# Fitting an antibody to a GntR-type helical surface

A lone tyrosine sits at the end of a helix in the HTH gntR-type domain-containing protein from Prauserella, just after a serine and an isoleucine. The starting antibody Fv was modelled over this corner of the target.

Target sequence, possibly one domain of the protein: MDHDGPDFVWEQVAADLRADIESGALAPGVRLPSESALASIYGVARGTIGRALLKLKEDGLVVTRFGRGTFVART

Starting Fv: VH: EVQLVESGGGLVKPGGSLKLSCAASGFTFSTGRESWVRQTPEKRLEWVAMINLFNGNTYYPDSVKGRFTISRDNAKNTLYLQMSSLRSEDTAMYYCARLDKDLPIWYWGQGTLVTVSA VL: DIQMTQSPASQSASLGESVTITCLASQTVDDLLAWYQQKPGKSPQLLIYAIDNLADGVPSRFSGSGSGTKFSFKISSLQAEDFVSYYCQQDYIGSLTFGGGTKLEIK

Predicted complex (target, then binder):
């Protein structure tokens, strides 16, 4: 883990998920794990996941569907 | 299907050392967590080591900190627990556990018995 | 660590009855609360994850509920194979802690 610049934990999570989306490991249209699942997977607070997902949504990489979860955006 | 198989348990004297292995088969991911969890003779379940695969950080409860070390050999897809300065209260069935890639669900192995007795 | 206080430690019941087991967490665990069944000589087997989601293949007579720090696990219409041990587990922020267990015995 590179700490030359101070990256917040949520930024590191966002970068890891972005890498999976860009590589195709998380394919367009696929549903992401729930926020609870992601919090468990990354070993971080649920709020940290929420912030990371917000960044990905702002960047157009994911979409949130009310009551259904977060999905990789179709391109 | 993920399968976890522990090995390396046995009888050891107090103050001794033992290294447990957990061979995983099936697909594993670069993210998630792996743990060693023990069940005492009193049937209490206690985690004793955790590794976060996302950042490589390791965690231990106070009862084993400084005595136990979790590590992973990614090429062999194998998790290890190095135990030293063993005490009688470390007698337990030791399970390895692996977090699912999508759900907050832990997969468990069958366990390996460690007995610490004079 | 987050303490999980599970009650009762043991419970007697008859076939067809319902039982409820409770876990109290010393602080919030969000919804990262699971319930396990353990048969003698076997590793723990997942029944419920994230408070109230049944694991695959688990009969609907098992259910979970709760939020924050108080969680409940219910078995409706007890079957003979249900008279074994049960544990709650939390998975919040870097640790795994378990309740002390409940042994369910046939009356």
């Amino acid at each position: 883990m590179d700490h030359d610049g101070p990256d917040f934990v949520w930024e590191q999570v966002a970068a890891d998920l972005r890498a999976d989306i860009e590589s195709g490991a998380l394919a367009p249209g696929v549903r992401l794990p729930s926020e609870s699942a992601l919090a468990s997977i990354y070993g971080v607070a649920r709020g940290t996941i929420g912030r990371a997902l917000l960044k990905l949504k702002e960047d157009g990489l994911v979409v949130t569907r009310f009551g259904r979860g977060t999905f990789v955006a179709r391109t | 299907e993920v399968q976890l198989v522990e090995s390396g348990g046995g009888l050891v004297k107090p103050g001794g050392s033992l290294k447990l292995s957990c061979a995983a088969s099936g697909f594993t991911f670069s993210t998630g967590r792996e743990s060693w969890v023990r069940q005492t003779p009193e049937k209490r379940l206690e985690w004793v080591a955790m590794i976060n695969l996302f950042n490589g950080n390791t965690y231990y409860p106070d009862s084993v900190k400084g005595r136990f070390t979790i590590s992973r050999d990614n090429a062999k897809n194998t998790l290890y627990l190095q135990m030293s300065s063993l005490r009688s209260e470390d007698t337990a069935m030791y399970y390895c556990a692996r977090l699912d890639k999508d759900l907050p669900i832990w997969y468990w192995g069958q366990g390996t018995l460690v007995t610490v007795s004079a | 660590d987050i303490q999980m206080t599970q009650s009762p430690a043991s419970q007697s019941a008859s076939l067809g009855e319902s039982v409820t087991i409770t876990c109290l967490a010393s602080q919030t665990v969000d919804d990262l609360l699971a319930w396990y069944q353990q048969k003698p000589g076997k590793s723990p087997q997942l029944l419920i994850y994230a408070i109230d989601n049944l694991a695959d293949g688990v009969p609907s007579r098992f259910s979970g509920s709760g939020s924050g720090t108080k969680f409940s696990f219910k078995i409706s219409s007890l079957q003979a194979e249900d008279f074994v041990s049960y544990y709650c587990q939390q998975d919040y922020i870097g640790s795994l802690t378990f309740g002390g267990g409940t042994k369910l015995e046939i009356k």

Every structure and binding outcome here came from computation rather than experiment. Numbering is sequential along each chain and follows no antibody scheme.

## 1. Heavy-chain F54G

For the binder carrying heavy-chain F54G, the predicted association was on par with the starting design. In CDR-H2, the phenylalanine had rested against target Q12, V13, D16 and Y42, whereas glycine only grazed M1 and H3. The pose shifted, and heavy-chain N52 moved its hydrogen bond from the backbone of target Y42 to that of G43. Rearrangement may have offset the missing ring. The starting design was kept.

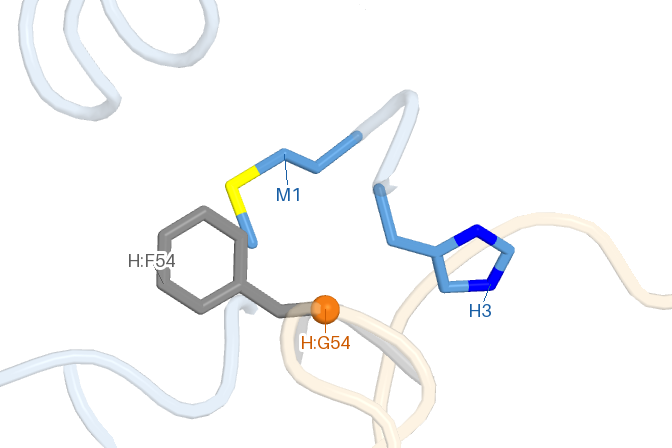
Heavy-chain F54G near target M1 and H3 (blue), with the old side chain gray, the new residue orange and the old binder superposed on the new pose. Dashes in these pictures mark polar contacts in a single prediction; the text follows the consensus of the predictions, so the two can differ.

## 2. Light-chain L32R

Light-chain L32R, compared with the starting design, produced looser predicted binding. This CDR-L1 leucine had lain against target S36 and S40. The variant could not be placed reliably, so the idea that a long, charged side chain fits poorly against this helix remained a guess.

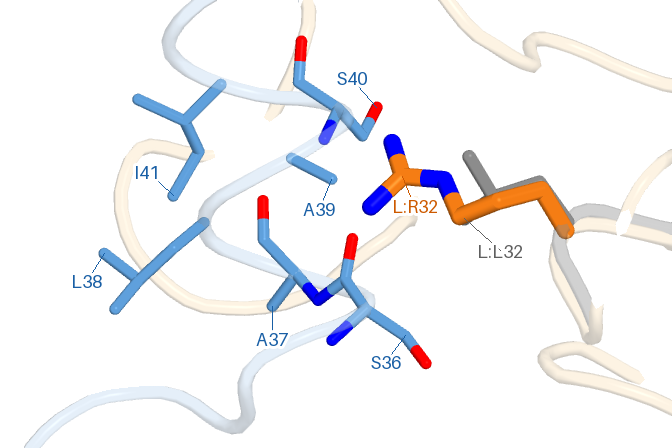
Light-chain L32R beside target S36 through I41, with the variant superposed on the earlier pose.

## 3. Light-chain D91H

The binder with light-chain D91H was predicted to outbind the starting design by a wide margin. The CDR-L3 aspartate had hydrogen-bonded to target S40, and histidine held the same residue through a backbone hydrogen bond. Across the interface, heavy-chain F29 settled against target D20, A25 and L26. Removing a charge that is costly to bury may have helped the Fv sit better. This became the best design so far.

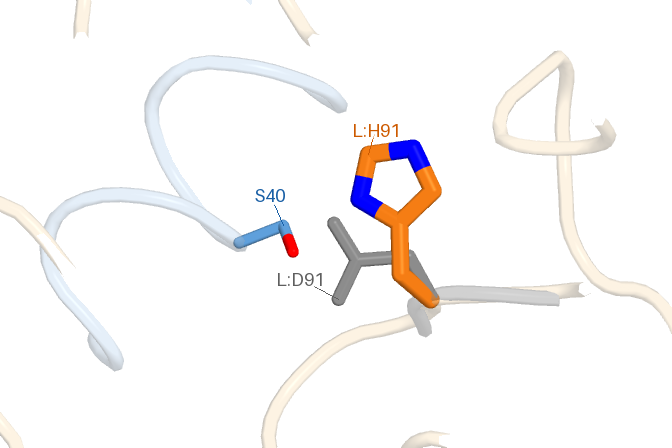
Light-chain D91H at target S40, with the old binder superposed on the new pose.

## 4. Heavy-chain L99F

When introduced into this binder, heavy-chain L99F impaired predicted binding. Both side chains at this CDR-H3 position touched target I41. Contacts appeared elsewhere, but heavy-chain P104 came away from target A37, suggesting that the larger ring disturbed the neighbouring fit. Leucine stayed.

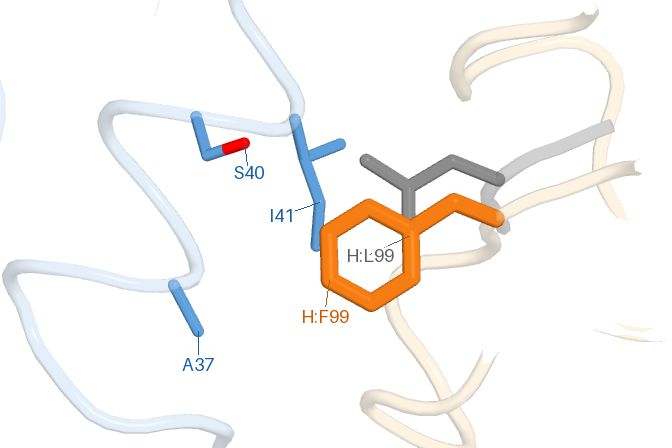
Heavy-chain L99F with target A37, S40 and I41.

## 5. Heavy-chain P104V + light-chain L32W

With heavy-chain P104V + light-chain L32W, binding was expected to be far poorer than for the best design so far. The CDR-H3 position moved from target A37 to P33, while tryptophan covered target A37, S40 and I41 where leucine had met S36 and A37. The pose shifted, and heavy-chain F29 left target D20 and L26. Added bulk or the loss of proline's rigidity could have been responsible, and neither substitution was kept.

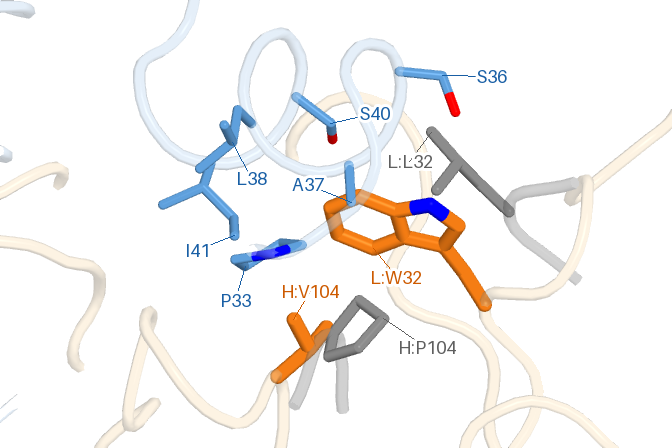
Heavy-chain P104V + light-chain L32W with target P33, S36, A37, S40 and I41.

## 6. Light-chain D30Q

The binder with light-chain D30Q was predicted to bind much less avidly than the best design so far. This CDR-L1 aspartate had formed a hydrogen bond with target S36 and a salt bridge with R46. Glutamine managed only a hydrogen bond to R46, so the carboxylate probably mattered in this pose. Aspartate was retained.

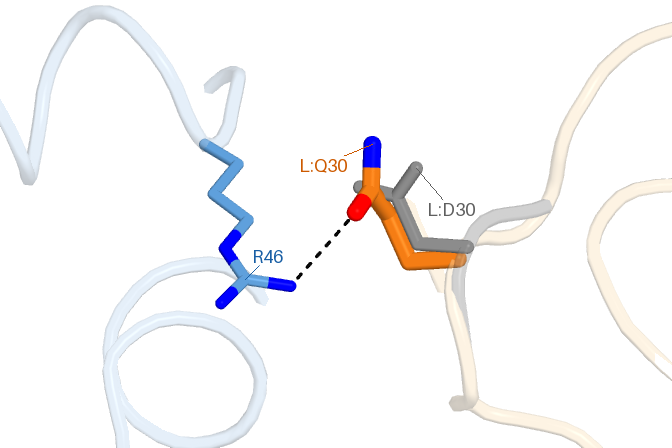
Light-chain D30Q at target R46, with the old binder superposed on the new pose.

## 7. Heavy-chain F29S

For the binder carrying heavy-chain F29S, the computed association was favored over the best design so far. In CDR-H1, phenylalanine had leaned on target D20, A25 and L26; serine instead hydrogen-bonded to D20. A hydroxyl is plausibly a better neighbour for a carboxylate than a nonpolar ring. Heavy-chain R33 also gained a hydrogen bond to the backbone of target I41. The substitution was carried forward alongside light-chain D91H.

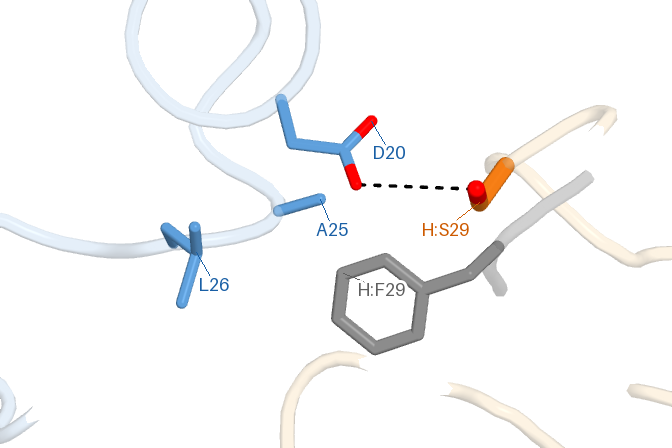
Heavy-chain F29S with target D20, A25 and L26.

## 8. Heavy-chain S29F + light-chain L32V

Heavy-chain S29F + light-chain L32V produced looser modelled binding than the best design so far. The restored phenylalanine gave up the hydrogen bond to target D20 and found no stable partner. Valine touched target S36, where leucine had reached A37 and I41. The decline agreed with the earlier preference for serine, although valine may have contributed. Both were dropped.

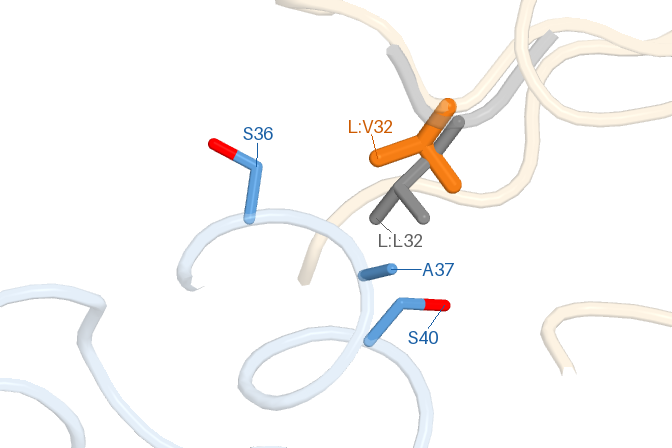
Light-chain L32V near target S36, A37 and S40, with the old binder superposed on the new pose.

## 9. Heavy-chain F54M

The binder with heavy-chain F54M fell far short of the best design so far in predicted binding. Methionine kept the contact with target Y42 but lost Q12 and V13, and heavy-chain S29 lost its bond to target D20. The ring seemed useful for spanning the two helices here. Glycine had been tolerated in the starting design, with a shifted pose, so that need probably depended on context.

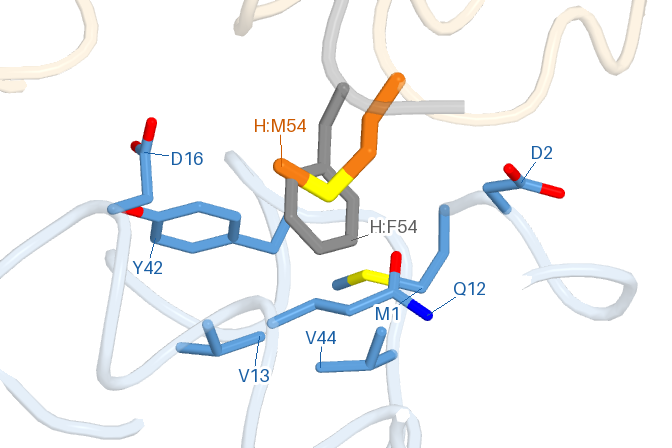
Heavy-chain F54M with target Q12, V13, D16, Y42 and V44.

## 10. Heavy-chain D102T

Introducing heavy-chain D102T had essentially no effect on predicted binding. The CDR-H3 aspartate had touched target L26 and sat against the like-charged D20. Threonine kept only L26. Relief from repulsion may have been balanced by lost packing, and the substitution was not adopted.

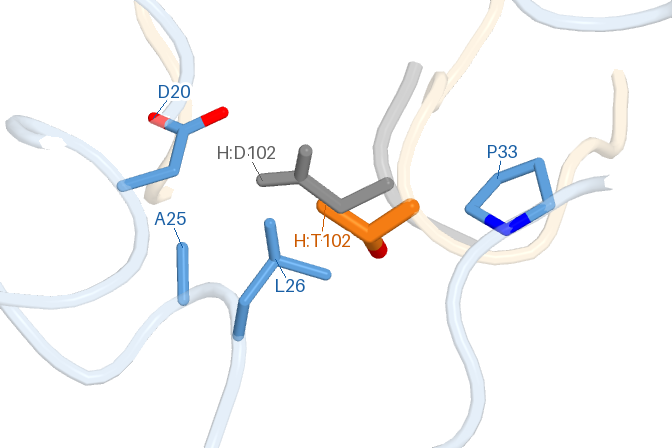
Heavy-chain D102T with target D20, A25, L26 and P33.

## 11. Heavy-chain R33S + L99A

With heavy-chain R33S + L99A, binding was expected to be much poorer than for the best design so far. The CDR-H1 arginine had hydrogen-bonded to the backbone of target S40 and I41, which serine scarcely reached. Alanine lost leucine's hold on target I41. Both truncations withdrew contacts from the same helix end, so their costs could not be separated, and neither was kept.

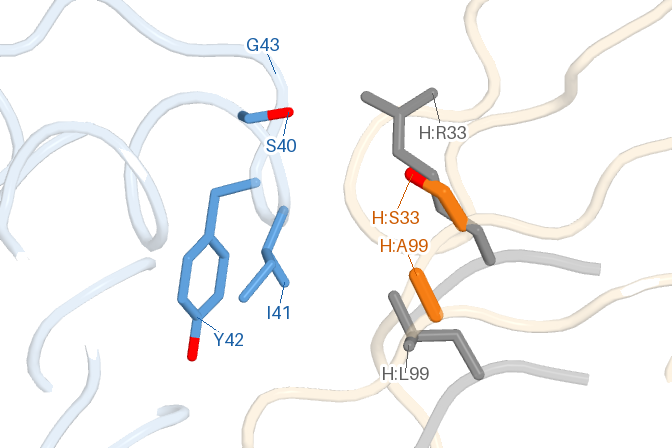
Heavy-chain R33S + L99A with target S40 through G43.

## 12. Heavy-chain T28E + N52I

The binder with heavy-chain T28E + N52I was predicted to bind about as avidly as the best design so far. In CDR-H1, glutamate rested on target A25, which threonine had only brushed. In CDR-H2, isoleucine exchanged a hydrogen bond to the backbone of target Y42 for packing against Y42 and G43. Gains and losses apparently cancelled, and the pair was set aside.

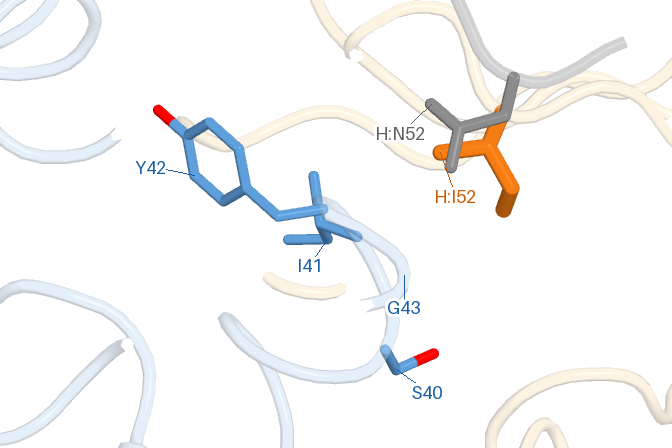
Heavy-chain N52I with target S40 through G43.

## 13. Heavy-chain R33K + N52Y

For the binder carrying heavy-chain R33K + N52Y, the modelled association was level with the best design so far. Lysine hydrogen-bonded to target S40 but lacked arginine's bonds to the backbone. Tyrosine gave up asparagine's hydrogen bond and spread over target I41, Y42 and G43. One substitution may have masked the other, or both may have been neutral. Neither was carried forward from this variant.

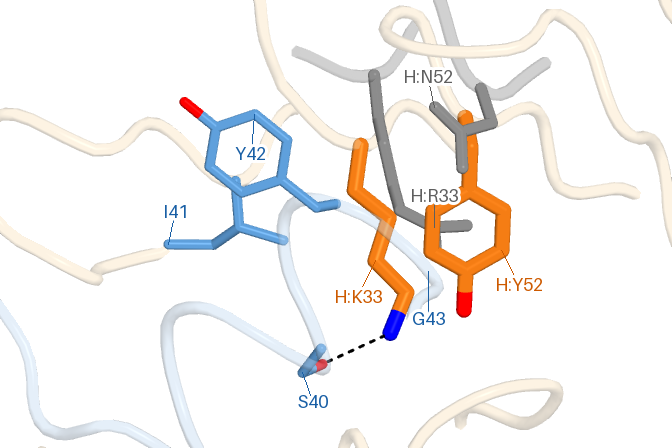
Heavy-chain R33K + N52Y with target S40 through G43.

## 14. Heavy-chain R33F

Heavy-chain R33F, compared with the best design so far, produced far looser predicted binding. Phenylalanine lay against target I41 but could not replace the hydrogen bonds to the backbone of S40 and I41. Carbonyls are left unpaired at a helix's C-terminal end, which probably explains why a positively charged donor suited this spot. Arginine stayed.

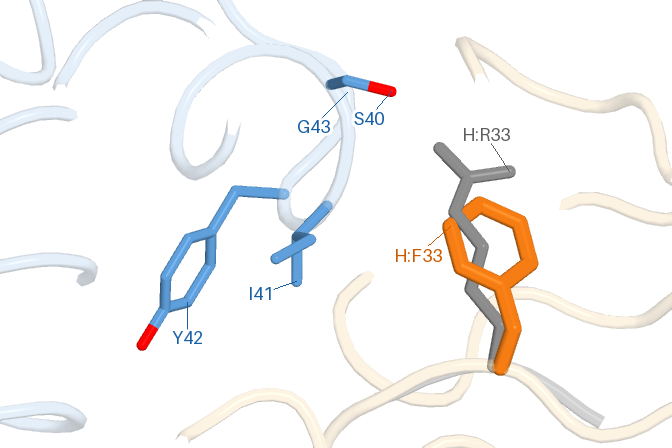
Heavy-chain R33F with target S40 through G43.

## 15. Heavy-chain K101N

The binder with heavy-chain K101N was predicted to underperform the best design so far by a large margin. This CDR-H3 lysine had formed salt bridges with target D16 and D20 while lying along I41 and Y42. Asparagine touched and hydrogen-bonded to Y42 alone. It seemed to lack both the charge and the reach for the acidic patch, and lysine was retained.

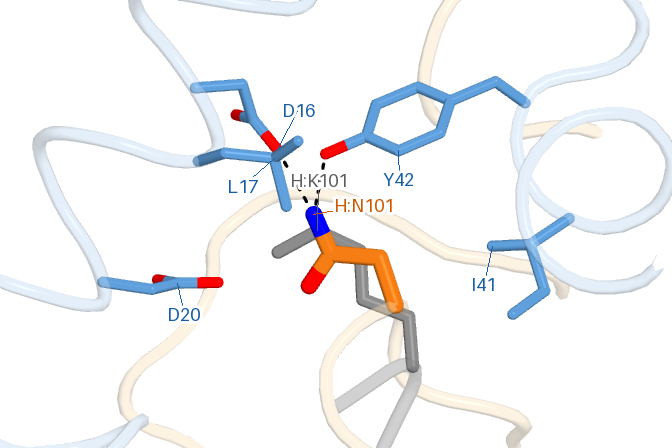
Heavy-chain K101N with target D16, L17, D20, I41 and Y42.

## 16. Heavy-chain T28M + N52Y

When introduced together, heavy-chain T28M + N52Y improved predicted binding. Methionine made fuller contact with target A25 than threonine had, and tyrosine again covered I41, Y42 and G43 in place of asparagine's backbone bond. Heavy-chain F54 reached target V44, and heavy-chain K101 hydrogen-bonded to target Y42. Broader packing with heavy-chain R33 still present may explain the gain, but neither substitution was tested alone. Both joined the best design so far.

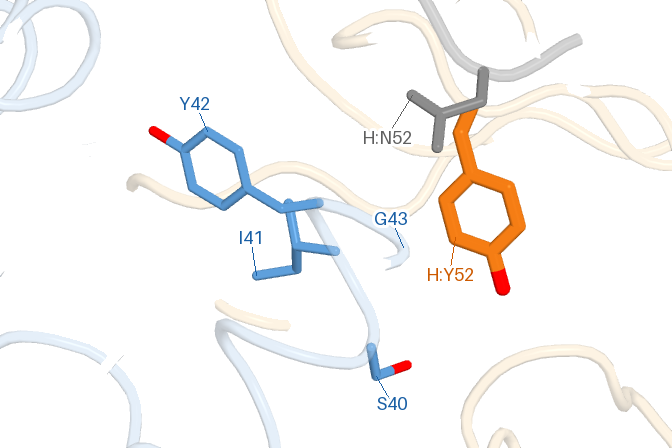
Heavy-chain N52Y with target S40 through G43.

## 17. Heavy-chain L99S + light-chain L32Q

With heavy-chain L99S + light-chain L32Q, binding was expected to be poorer than for the best design so far. Serine hardly reached target I41, the leucine's former partner, while glutamine kept target A37 and S40 but lost S36. Light-chain H91 also lost its hydrogen bonding to target S40. Polar replacements seemed to suit this helix face less well, though either could have caused the decline. Both leucines stayed.

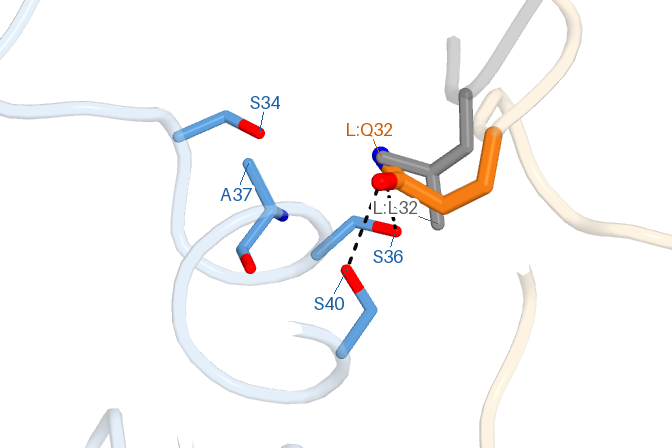
Light-chain L32Q with target S34, S36, A37 and S40.

## 18. Light-chain I93S

The binder with light-chain I93S was predicted to bind about as avidly as the best design so far. The CDR-L3 isoleucine had touched target A39, whereas serine made no lasting contact, and heavy-chain P104 regained target A37. The isoleucine's contribution appeared small or easily replaced. The substitution was not adopted.

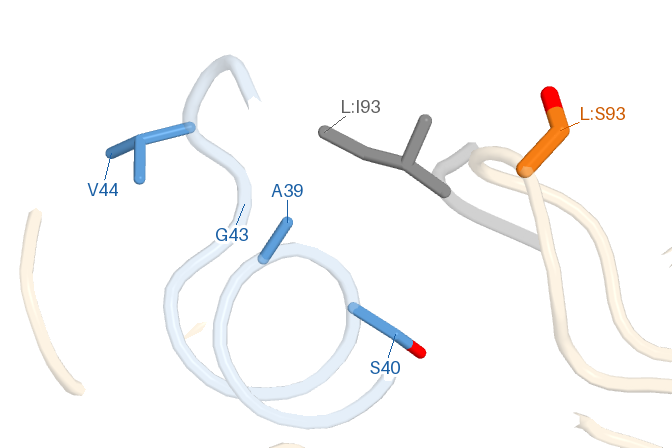
Light-chain I93S with target A39, S40, G43 and V44.

## The final design and what the target favors

The best design overall was variant 16, carrying heavy-chain T28M + F29S + N52Y and light-chain D91H. Its predicted binding was far better than that of the starting design, and its interface was modelled with confidence.

Final Fv: VH: EVQLVESGGGLVKPGGSLKLSCAASGFMSSTGRESWVRQTPEKRLEWVAMIYLFNGNTYYPDSVKGRFTISRDNAKNTLYLQMSSLRSEDTAMYYCARLDKDLPIWYWGQGTLVTVSA VL: DIQMTQSPASQSASLGESVTITCLASQTVDDLLAWYQQKPGKSPQLLIYAIDNLADGVPSRFSGSGSGTKFSFKISSLQAEDFVSYYCQQHYIGSLTFGGGTKLEIK

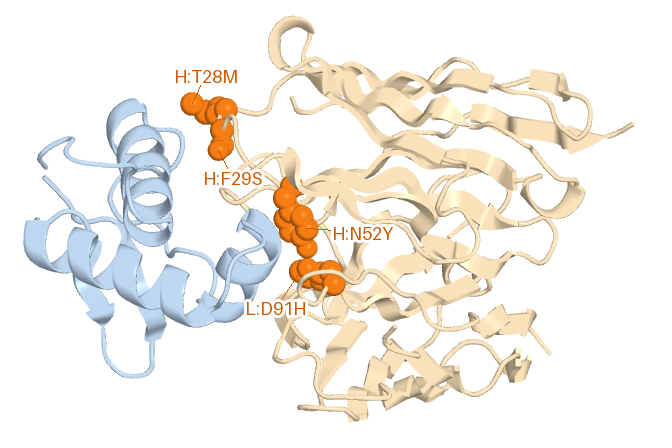
The whole final complex, with the target pale blue, the binder pale orange and side chains that differ from the start as orange spheres.

The predictions favored a binder that surrounds the helix end at target S40, I41 and Y42. That meant a positively charged hydrogen-bond donor at heavy-chain 33, leucine at heavy-chain 99, and histidine rather than aspartate at light-chain 91. In the final pose, aromatic rings at heavy-chain 52 and 54 covered target Y42 and its neighbours, although the tyrosine's gain was seen only together with methionine at heavy-chain 28.

On either side, the predictions favored complementary polar groups: heavy-chain K101 for target D16 and D20, heavy-chain S29 for D20, and light-chain D30 near target S36 and, in some poses, R46. Heavy-chain 102 and light-chain 93 each tolerated the substitution tried.

The changes to avoid, on these predictions, were neutralizing heavy-chain R33, heavy-chain K101 or light-chain D30, enlarging heavy-chain L99 to phenylalanine, and putting methionine at heavy-chain 54. Every variant that replaced light-chain L32 also fared worse, though most carried a second substitution, so leucine remained the favored choice there.